Q: Which surface of the target does this minibinder cover? The target is a cupin type-2 domain-containing protein from Enterobacterales.

Target sequence: MSQMTALRKVKNLKQEFDLIKEVWSPKVITQTNEYKIIILLADGDFIWHTHKDEDKVFMVIEGELRIDFKDDHVIIKQGEFFVVPKGEESKPSSKELTKLLLIEPIVTNSGQ

Starting binder: MIKEFEIVFRVNGKVDIIADGITWIFPAKELKDDGSVSAYFFKKITRTFLRNGYEVVVKFEQQ

Computed backbone of the complex, before any changes:
């Protein structure tokens, strides 16, 4: 494991978001042994989906995100975050272009 | 090793794409409408996995 030396790098979210060309297109911007940090642009509706093995943290960097669940919904405003539990079906959407940062744990059996 | 994604036709009228611990859920009726959000993402997601070297496995859920 420690045979590789990683350079110290500071990530700038504005710069990373500027590289995204398409909405609903996740970009992993860093990965540790324990979790991934992902950014994406949201605009309009995504689709219903579920994650089997991991909770997902949704943090709104700019804009506002709605997440629908089967019987409920949440609204996440700039500077707020919400944890979607694993196994929950959800549909995210936004009325305007919204910048999201997601945190996902790395699960060993996901191999994926 | 070759990674796979599954397209599963469910008895409840849904079509699922399953890969990497994620299930994307599409009403089959919406997939028939090429202009729907479901049809757009179904095509985008499948194309993305194919472009990344995944092989497709198609399954039909049985009663």
């Amino acid at each position: 494991m420690s045979q590789m030396t990683a350079l110290r790098k500071v990530k700038n979210l504005k710069q990373e978001f500027d590289l995204i060309k398409e909405v609903w297109s996740p970009k992993v911007i860093t990965q540790t042994n324990e979790y991934k940090i992902i950014i994406l642009l949201a605009d309009g509706d995504f689709i219903w989906h579920t994650h089997k093995d991991e909770d997902k943290v949704f943090m709104v960097i700019e804009g506002e995100l709605r997440i629908d669940f089967k019987d409920d919904h949440v609204i996440i405003k700039q500077g707020e975050f919400f944890v979607v539990p694993k196994g929950e079906e959800s549909k995210p959407s936004s009325k305007e272009l919204t910048k999201l940062l997601l945190i996902e744990p790395i699960v060993t059996n996901s191999g994926q | 090793m070759i990674k796979e994604f599954e397209i599963v036709f469910r008895v409840n009228g849904k079509v699922d794409i399953i890969a990497d611990g994620i299930t994307w859920i599409f009403p089959a009726k919406e997939l028939k409408d090429d202009g729907s959000v479901s049809a757009y993402f179904f095509k985008k997601i499948t194309r993305t996995f194919l472009r990344n070297g995944y092989e497709v496995v198609v399954k039909f859920e049985q009663q």

A: It covers a strand and its neighboring loops. The binder's third strand pairs with the backbone of target Trp48 and Thr50, while its second helix meets target Glu22, Trp24, Phe46 and Ile47. All structures and binding outcomes here are computed, not measured.

Q: The starting binder is our template, the best design so far. What happens with lysine 3 to arginine, isoleucine 25 to histidine, phenylalanine 26 to tyrosine and phenylalanine 41 to leucine?

A: This mutant badly underperforms in silico, with no reliable placement on the target. In the template, Ile25 touches target Trp48 and Glu89, and both phenylalanines touch target Ile47. Disturbed nonpolar contacts are a plausible cause, but no single mutation can be blamed.

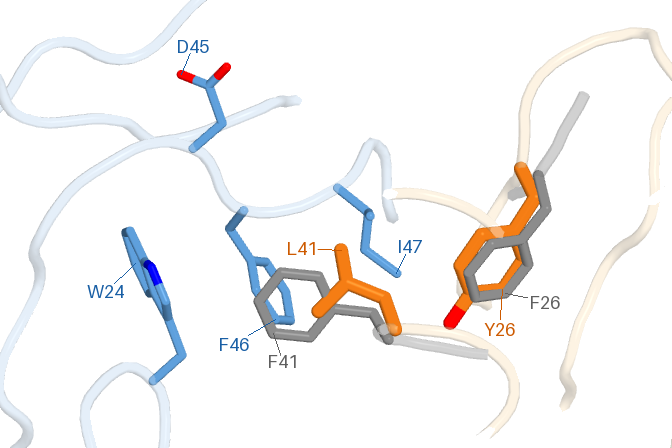
Phenylalanine 41 to leucine and phenylalanine 26 to tyrosine on the template's pose, with old side chains gray, new ones orange, and target Trp24, Asp45, Phe46 and Ile47 blue. Dashes in these pictures mark polar contacts in a single prediction; the discussion ignores those that don't recur across predictions.

Q: What about lysine 44 to tryptophan?

A: It comes out far behind in the prediction. The lysine forms a salt bridge with target Glu22, which a bulky, uncharged ring cannot replace, and the binder's position becomes uncertain.

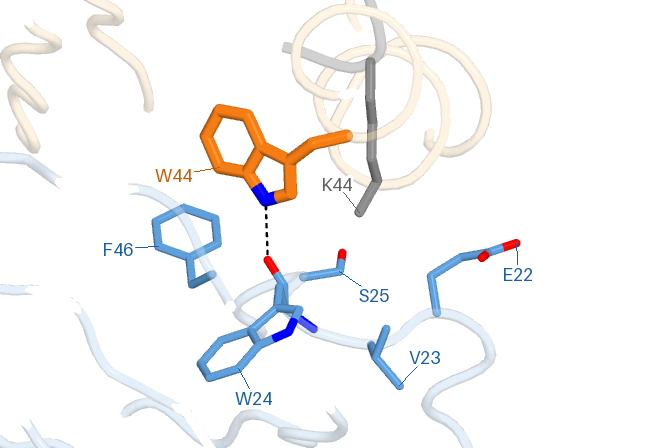
Lysine 44 to tryptophan, beside target Glu22, Trp24 and Phe46.

Q: And lysine 44 to arginine?

A: That outperforms the template in silico and replaces it. Arginine keeps the salt bridge, lies against target Glu22 and adds hydrogen bonds to the backbone of target Val23 and Trp24. Its broad, charged tip seems to suit both the acid and the loop around it.

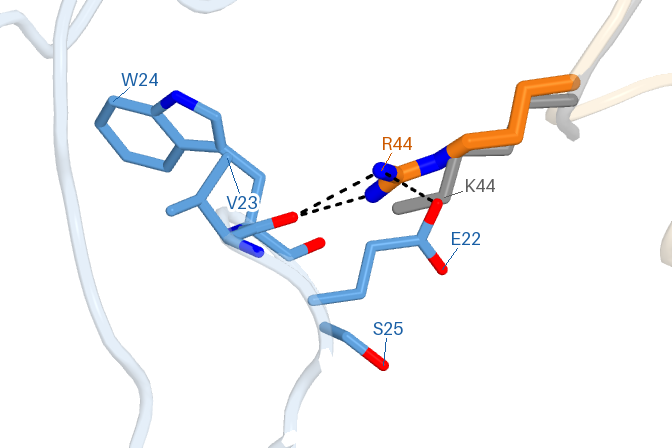
Lysine 44 to arginine, with target Glu22 through Ser25.

Q: With Arg44 in place, how does threonine 23 to leucine fare?

A: The prediction puts it far behind, without a dependable complex. Thr23 pairs with target Thr50 through its backbone, which leucine could also do. Threonine's stronger preference for strands may be what matters.

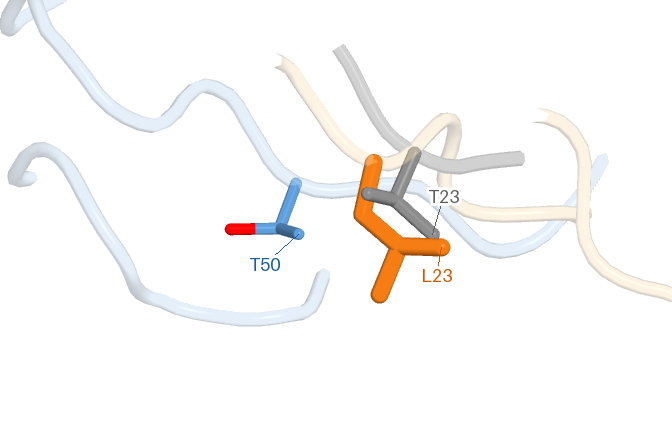
Threonine 23 to leucine on the template's pose, beside target Thr50.

Q: What does threonine 46 to valine do?

A: It underperforms in silico. Neither residue steadily touches the target, although a contact between binder Val37 and target Asp45 disappears. The effect is presumably indirect.

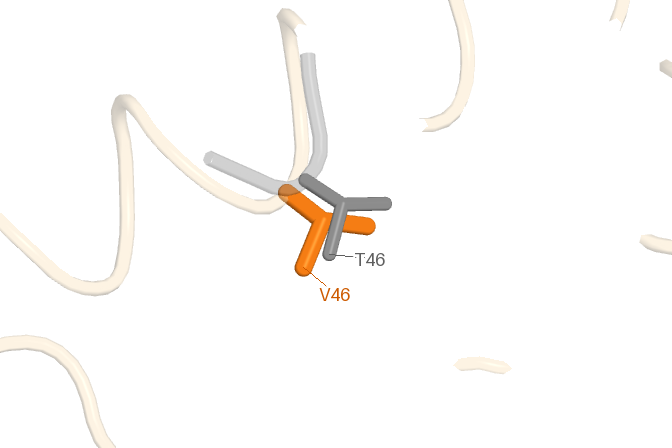
Threonine 46 to valine, with no target residue nearby.

Q: Isoleucine 22 to methionine?

A: This one lands far behind in the prediction. Ile22 rests against target His51, whereas the mutant finds no convincing position. A flexible methionine may support the strand less well than a side chain branched near the backbone.

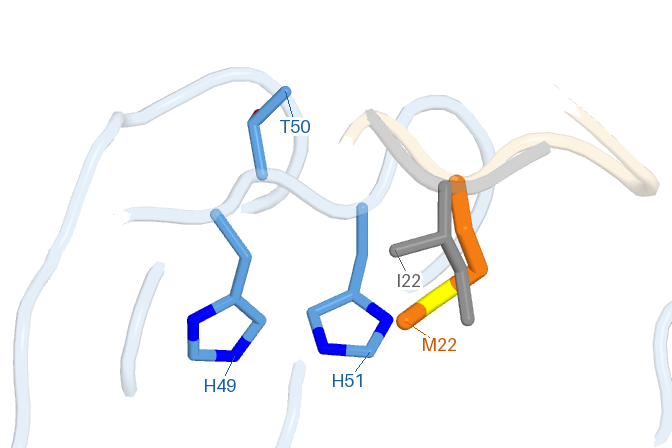
Isoleucine 22 to methionine, near target His49, Thr50 and His51.

Q: How about phenylalanine 41 to asparagine?

A: In silico, it underperforms by a wide margin. Phe41 nestles against target Trp24, Phe46 and Ile47. A small polar amide probably cannot cover that greasy patch, and no clear binding arrangement emerges.

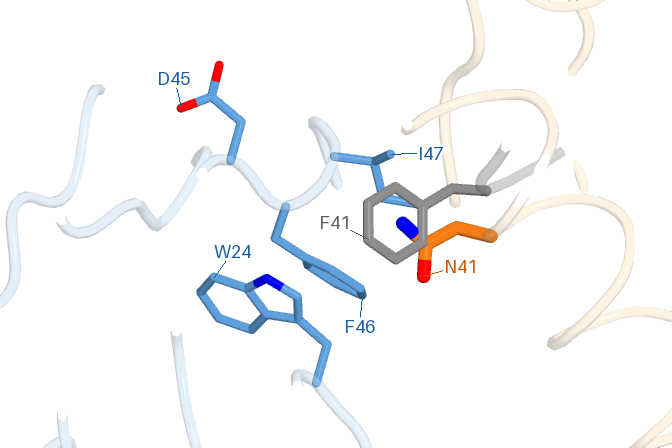
Phenylalanine 41 to asparagine, facing target Trp24, Phe46 and Ile47.

Q: And phenylalanine 41 to lysine?

A: It also comes out far behind in the prediction, with its placement unresolved. Lysine is long, but it lacks a ring and would bring a charge to the same nonpolar patch.

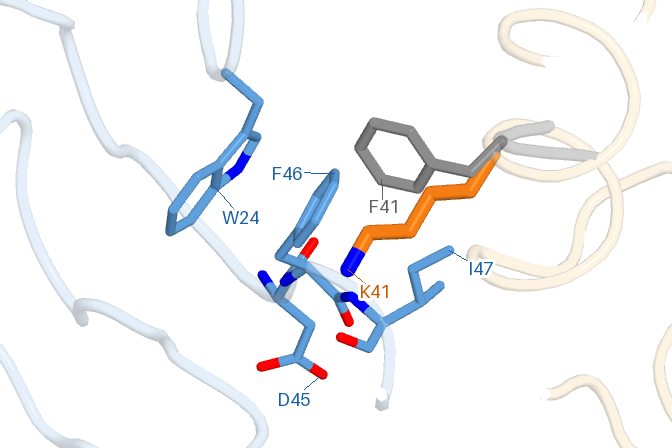
Phenylalanine 41 to lysine on the template's pose, near target Trp24, Phe46 and Ile47.

Q: What follows from isoleucine 25 to serine?

A: The mutant heavily underperforms in silico and has no trustworthy docking. Ile25 pairs with the backbone of target Trp48 while leaning on that residue and Glu89. Serine could keep the pairing but is probably too small and polar to bury that surface.

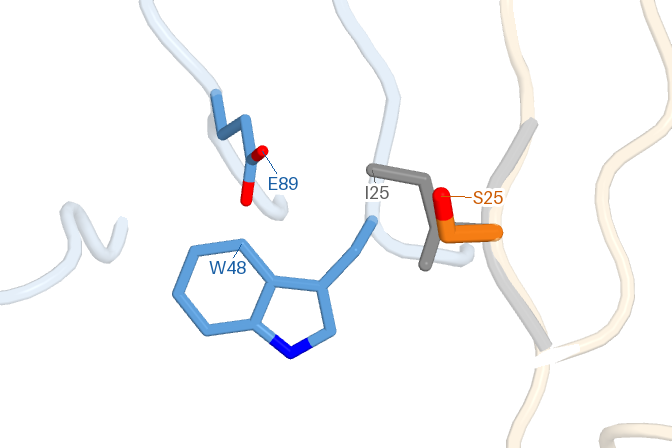
Isoleucine 25 to serine on the template's pose, beside target Trp48 and Glu89.

Q: Suppose isoleucine 22 to asparagine, tryptophan 24 to serine, phenylalanine 26 to leucine and arginine 44 to valine come together?

A: They fall far behind in the prediction, leaving no credible complex. The original strand residues cover target Phe46, Ile47, His49 and His51, and the arginine holds target Glu22. Aromatic surface and charge vanish together, so their effects cannot be separated.

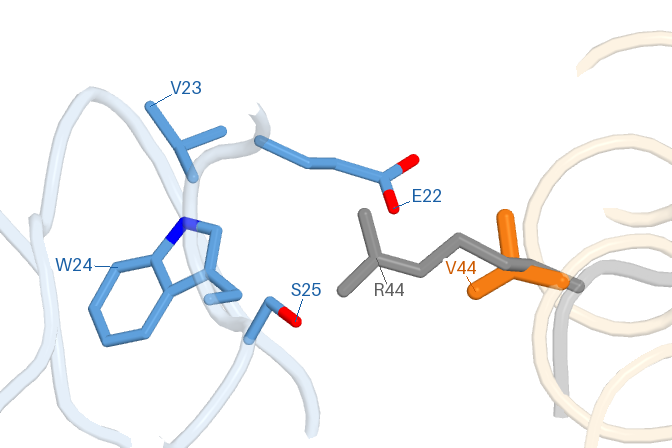
Arginine 44 to valine on the template's pose, with target Glu22 through Ser25.

Q: What of tryptophan 24 to tyrosine, aspartate 34 to proline, arginine 44 to lysine and glutamate 55 to glutamine?

A: The result is about level in silico, so the template stays. Tyr24 keeps the contact with target Ile47 but loses Phe46 and His49. Lys44 retains the salt bridge and the bond to target Val23, but not that to Trp24. Binder positions 34 and 55 make no steady contact, and what offsets the losses is unclear.

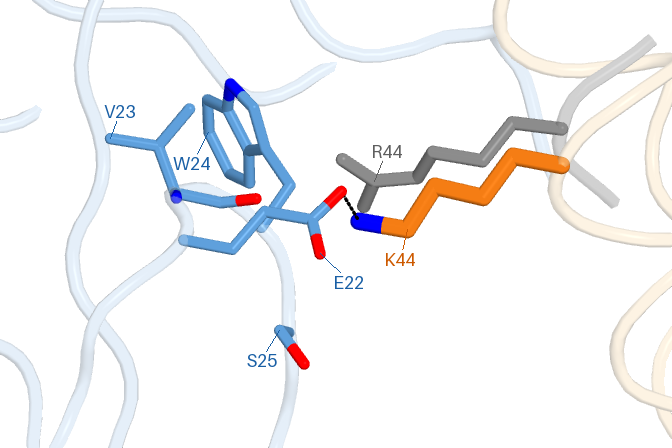
Arginine 44 to lysine, beside target Glu22 through Ser25.

Q: And isoleucine 22 to threonine, tryptophan 24 to tyrosine, aspartate 34 to proline and valine 37 to isoleucine?

A: This mutant comes out ahead in the prediction, and all four mutations enter the template. Thr22 still touches target His51 and adds a hydrogen bond to it. Tyr24 lies against target Phe46 and Ile47, Ile37 meets target Asp45 as valine does, and Pro34 stays off the interface. The new bond may help, though it is not tested alone.

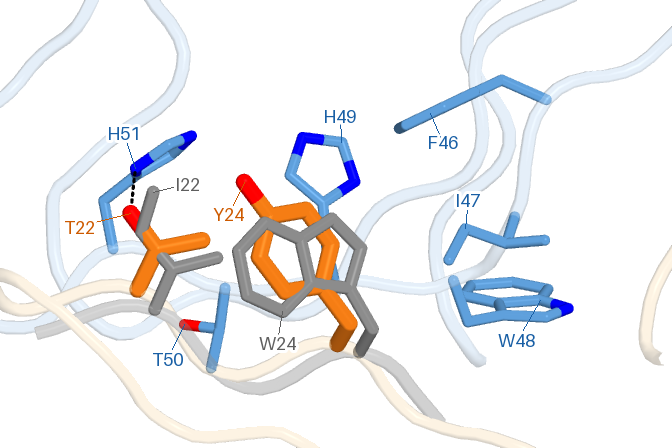
Tryptophan 24 to tyrosine and isoleucine 22 to threonine, along target Phe46 through His51.

Q: How do tyrosine 24 to histidine, isoleucine 25 to valine, phenylalanine 41 to methionine and arginine 44 to histidine fare?

A: Together they severely underperform in silico, and the binder cannot be placed reliably. They likely weaken both the nonpolar cover over target Phe46, Ile47 and Trp48 and the salt bridge to Glu22, since histidine is mostly uncharged.

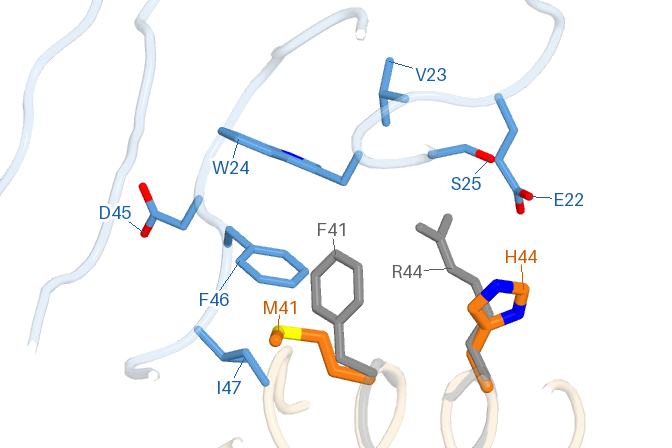
Arginine 44 to histidine and phenylalanine 41 to methionine on the template's pose, near target Glu22, Trp24, Phe46 and Ile47.

Q: What about phenylalanine 41 to histidine alone?

A: It comes out behind in the prediction, though less so than asparagine or lysine. Its ring keeps the contacts with target Trp24, Phe46 and Ile47 and hydrogen-bonds to the Asp45 backbone, while binder Ile45 gains contact with target Phe46. Those additions apparently do not repay burying a more polar ring.

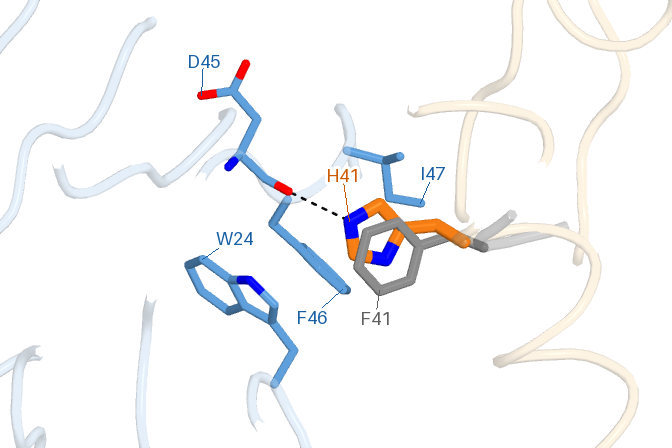
Phenylalanine 41 to histidine, among target Trp24, Asp45, Phe46 and Ile47.

Q: And arginine 44 to lysine by itself?

A: The mutant underperforms in silico. The salt bridge to target Glu22 survives, but the backbone bonds to target Val23 and Trp24 go, suggesting that charge is only part of arginine's contribution.

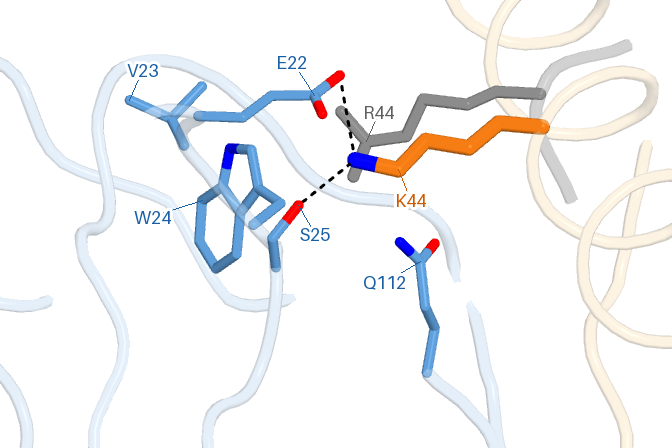
Arginine 44 to lysine, with target Glu22 through Ser25 and Gln112.

Q: What happens with phenylalanine 60 to tyrosine?

A: It outperforms the template in silico and is carried forward. Neither ring, on the binder's fourth strand, steadily touches the target, so the contacts do not explain the gain.

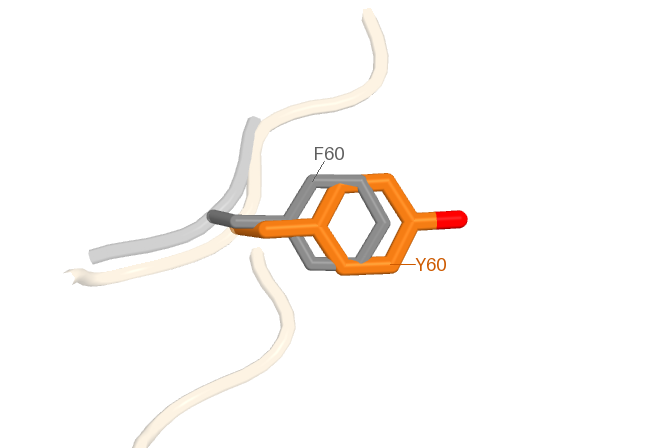
Phenylalanine 60 to tyrosine, with no target residue nearby.

Q: Arginine 44 to serine?

A: That comes out far behind in the prediction. Short, neutral serine loses the hold on the target's Glu22 loop, and binder Tyr24 also loses contact with target Phe46. The arginine may therefore steady more than its immediate surroundings.

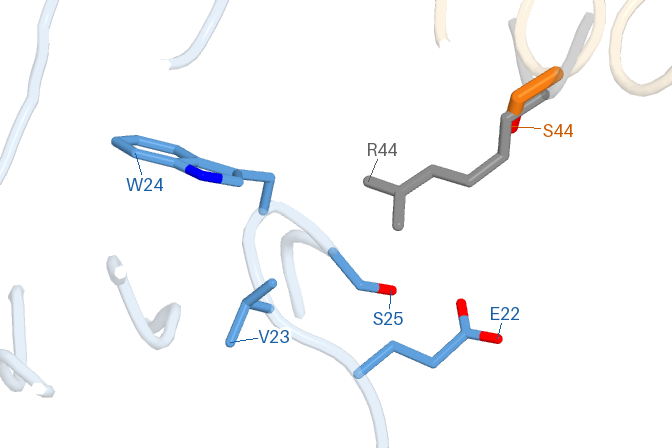
Arginine 44 to serine, near target Glu22 through Ser25.

Q: How about lysine 29 to glutamate, phenylalanine 41 to histidine, phenylalanine 49 to leucine and glutamate 55 to arginine?

A: This combination underperforms in silico. His41 again covers the nonpolar patch and bonds to target Asp45, but Arg44 loses its bond to target Val23. The other mutated positions make no lasting target contact. The outcome resembles that of histidine alone, though they may contribute.

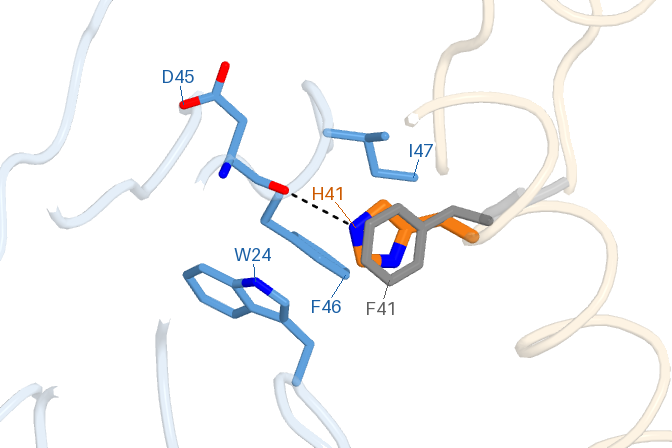
Phenylalanine 41 to histidine, beside target Trp24, Asp45, Phe46 and Ile47.

Q: And threonine 22 to isoleucine, serine 38 to glutamate, arginine 44 to lysine and arginine 51 to glutamate?

A: The prediction places this mutant behind the template. Ile22 touches target His51 without the hydrogen bond. Lys44 keeps the salt bridge but trades arginine's backbone bonds for a bond to target Ser25. Glu38 only grazes target Ile47, and Glu51 makes no steady contact. The lost bonds are plausible causes.

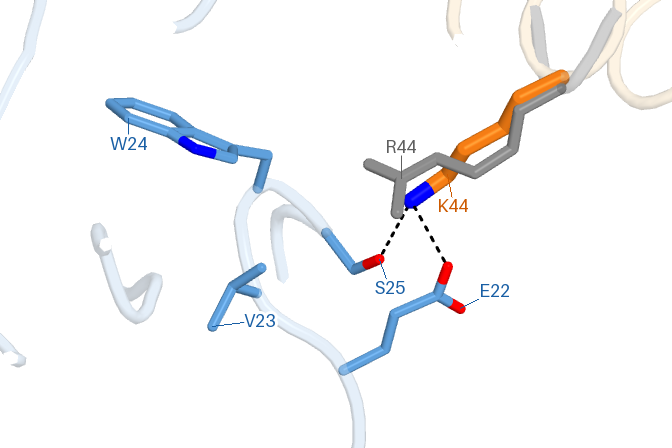
Arginine 44 to lysine, facing target Glu22 through Ser25.

Q: Which design is best overall?

A: The template carrying isoleucine 22 to threonine, tryptophan 24 to tyrosine, aspartate 34 to proline, valine 37 to isoleucine, lysine 44 to arginine and phenylalanine 60 to tyrosine. It far outperforms the starting binder in silico, with a confidently predicted interface.

Its sequence: MIKEFEIVFRVNGKVDIIADGTTYIFPAKELKDPGSISAYFFKRITRTFLRNGYEVVVKYEQQ

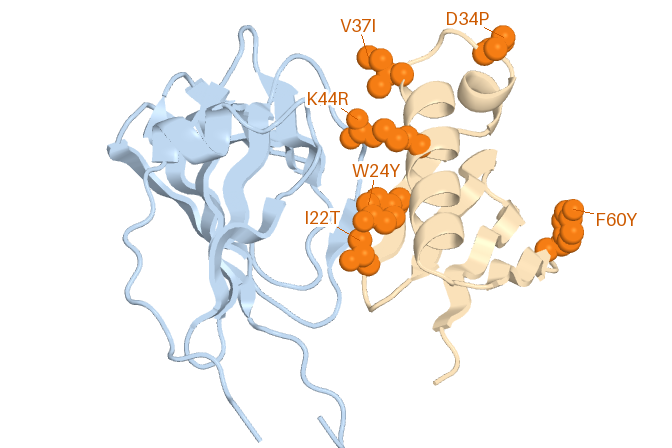
The whole final complex, with the target pale blue, the binder pale orange and side chains that differ from the start as orange spheres.

Q: So what does this target want from a binder?

A: The predictions favor backbone pairing from binder Gly21, Thr23 and Ile25 to target Lys52, Thr50 and Trp48. Along that strand they favor side chains branched near the backbone: threonine at 22 beside target His51, threonine at 23, and nonpolar isoleucine at 25 over target Trp48. Aromatic rings at binder positions 24 and 26 cover target Ile47, though neither is tested alone.

On the helix, they favor phenylalanine at 41 for the target's Trp24, Phe46 and Ile47 patch, and arginine at 44 for both target Glu22 and the adjoining backbone. Binder Tyr40 also hydrogen-bonds to that glutamate, and Ile37 rests on target Asp45.

They disfavor methionine at 22, leucine at 23, serine at 25, polar or charged residues at 41, and loss of the positive charge at 44.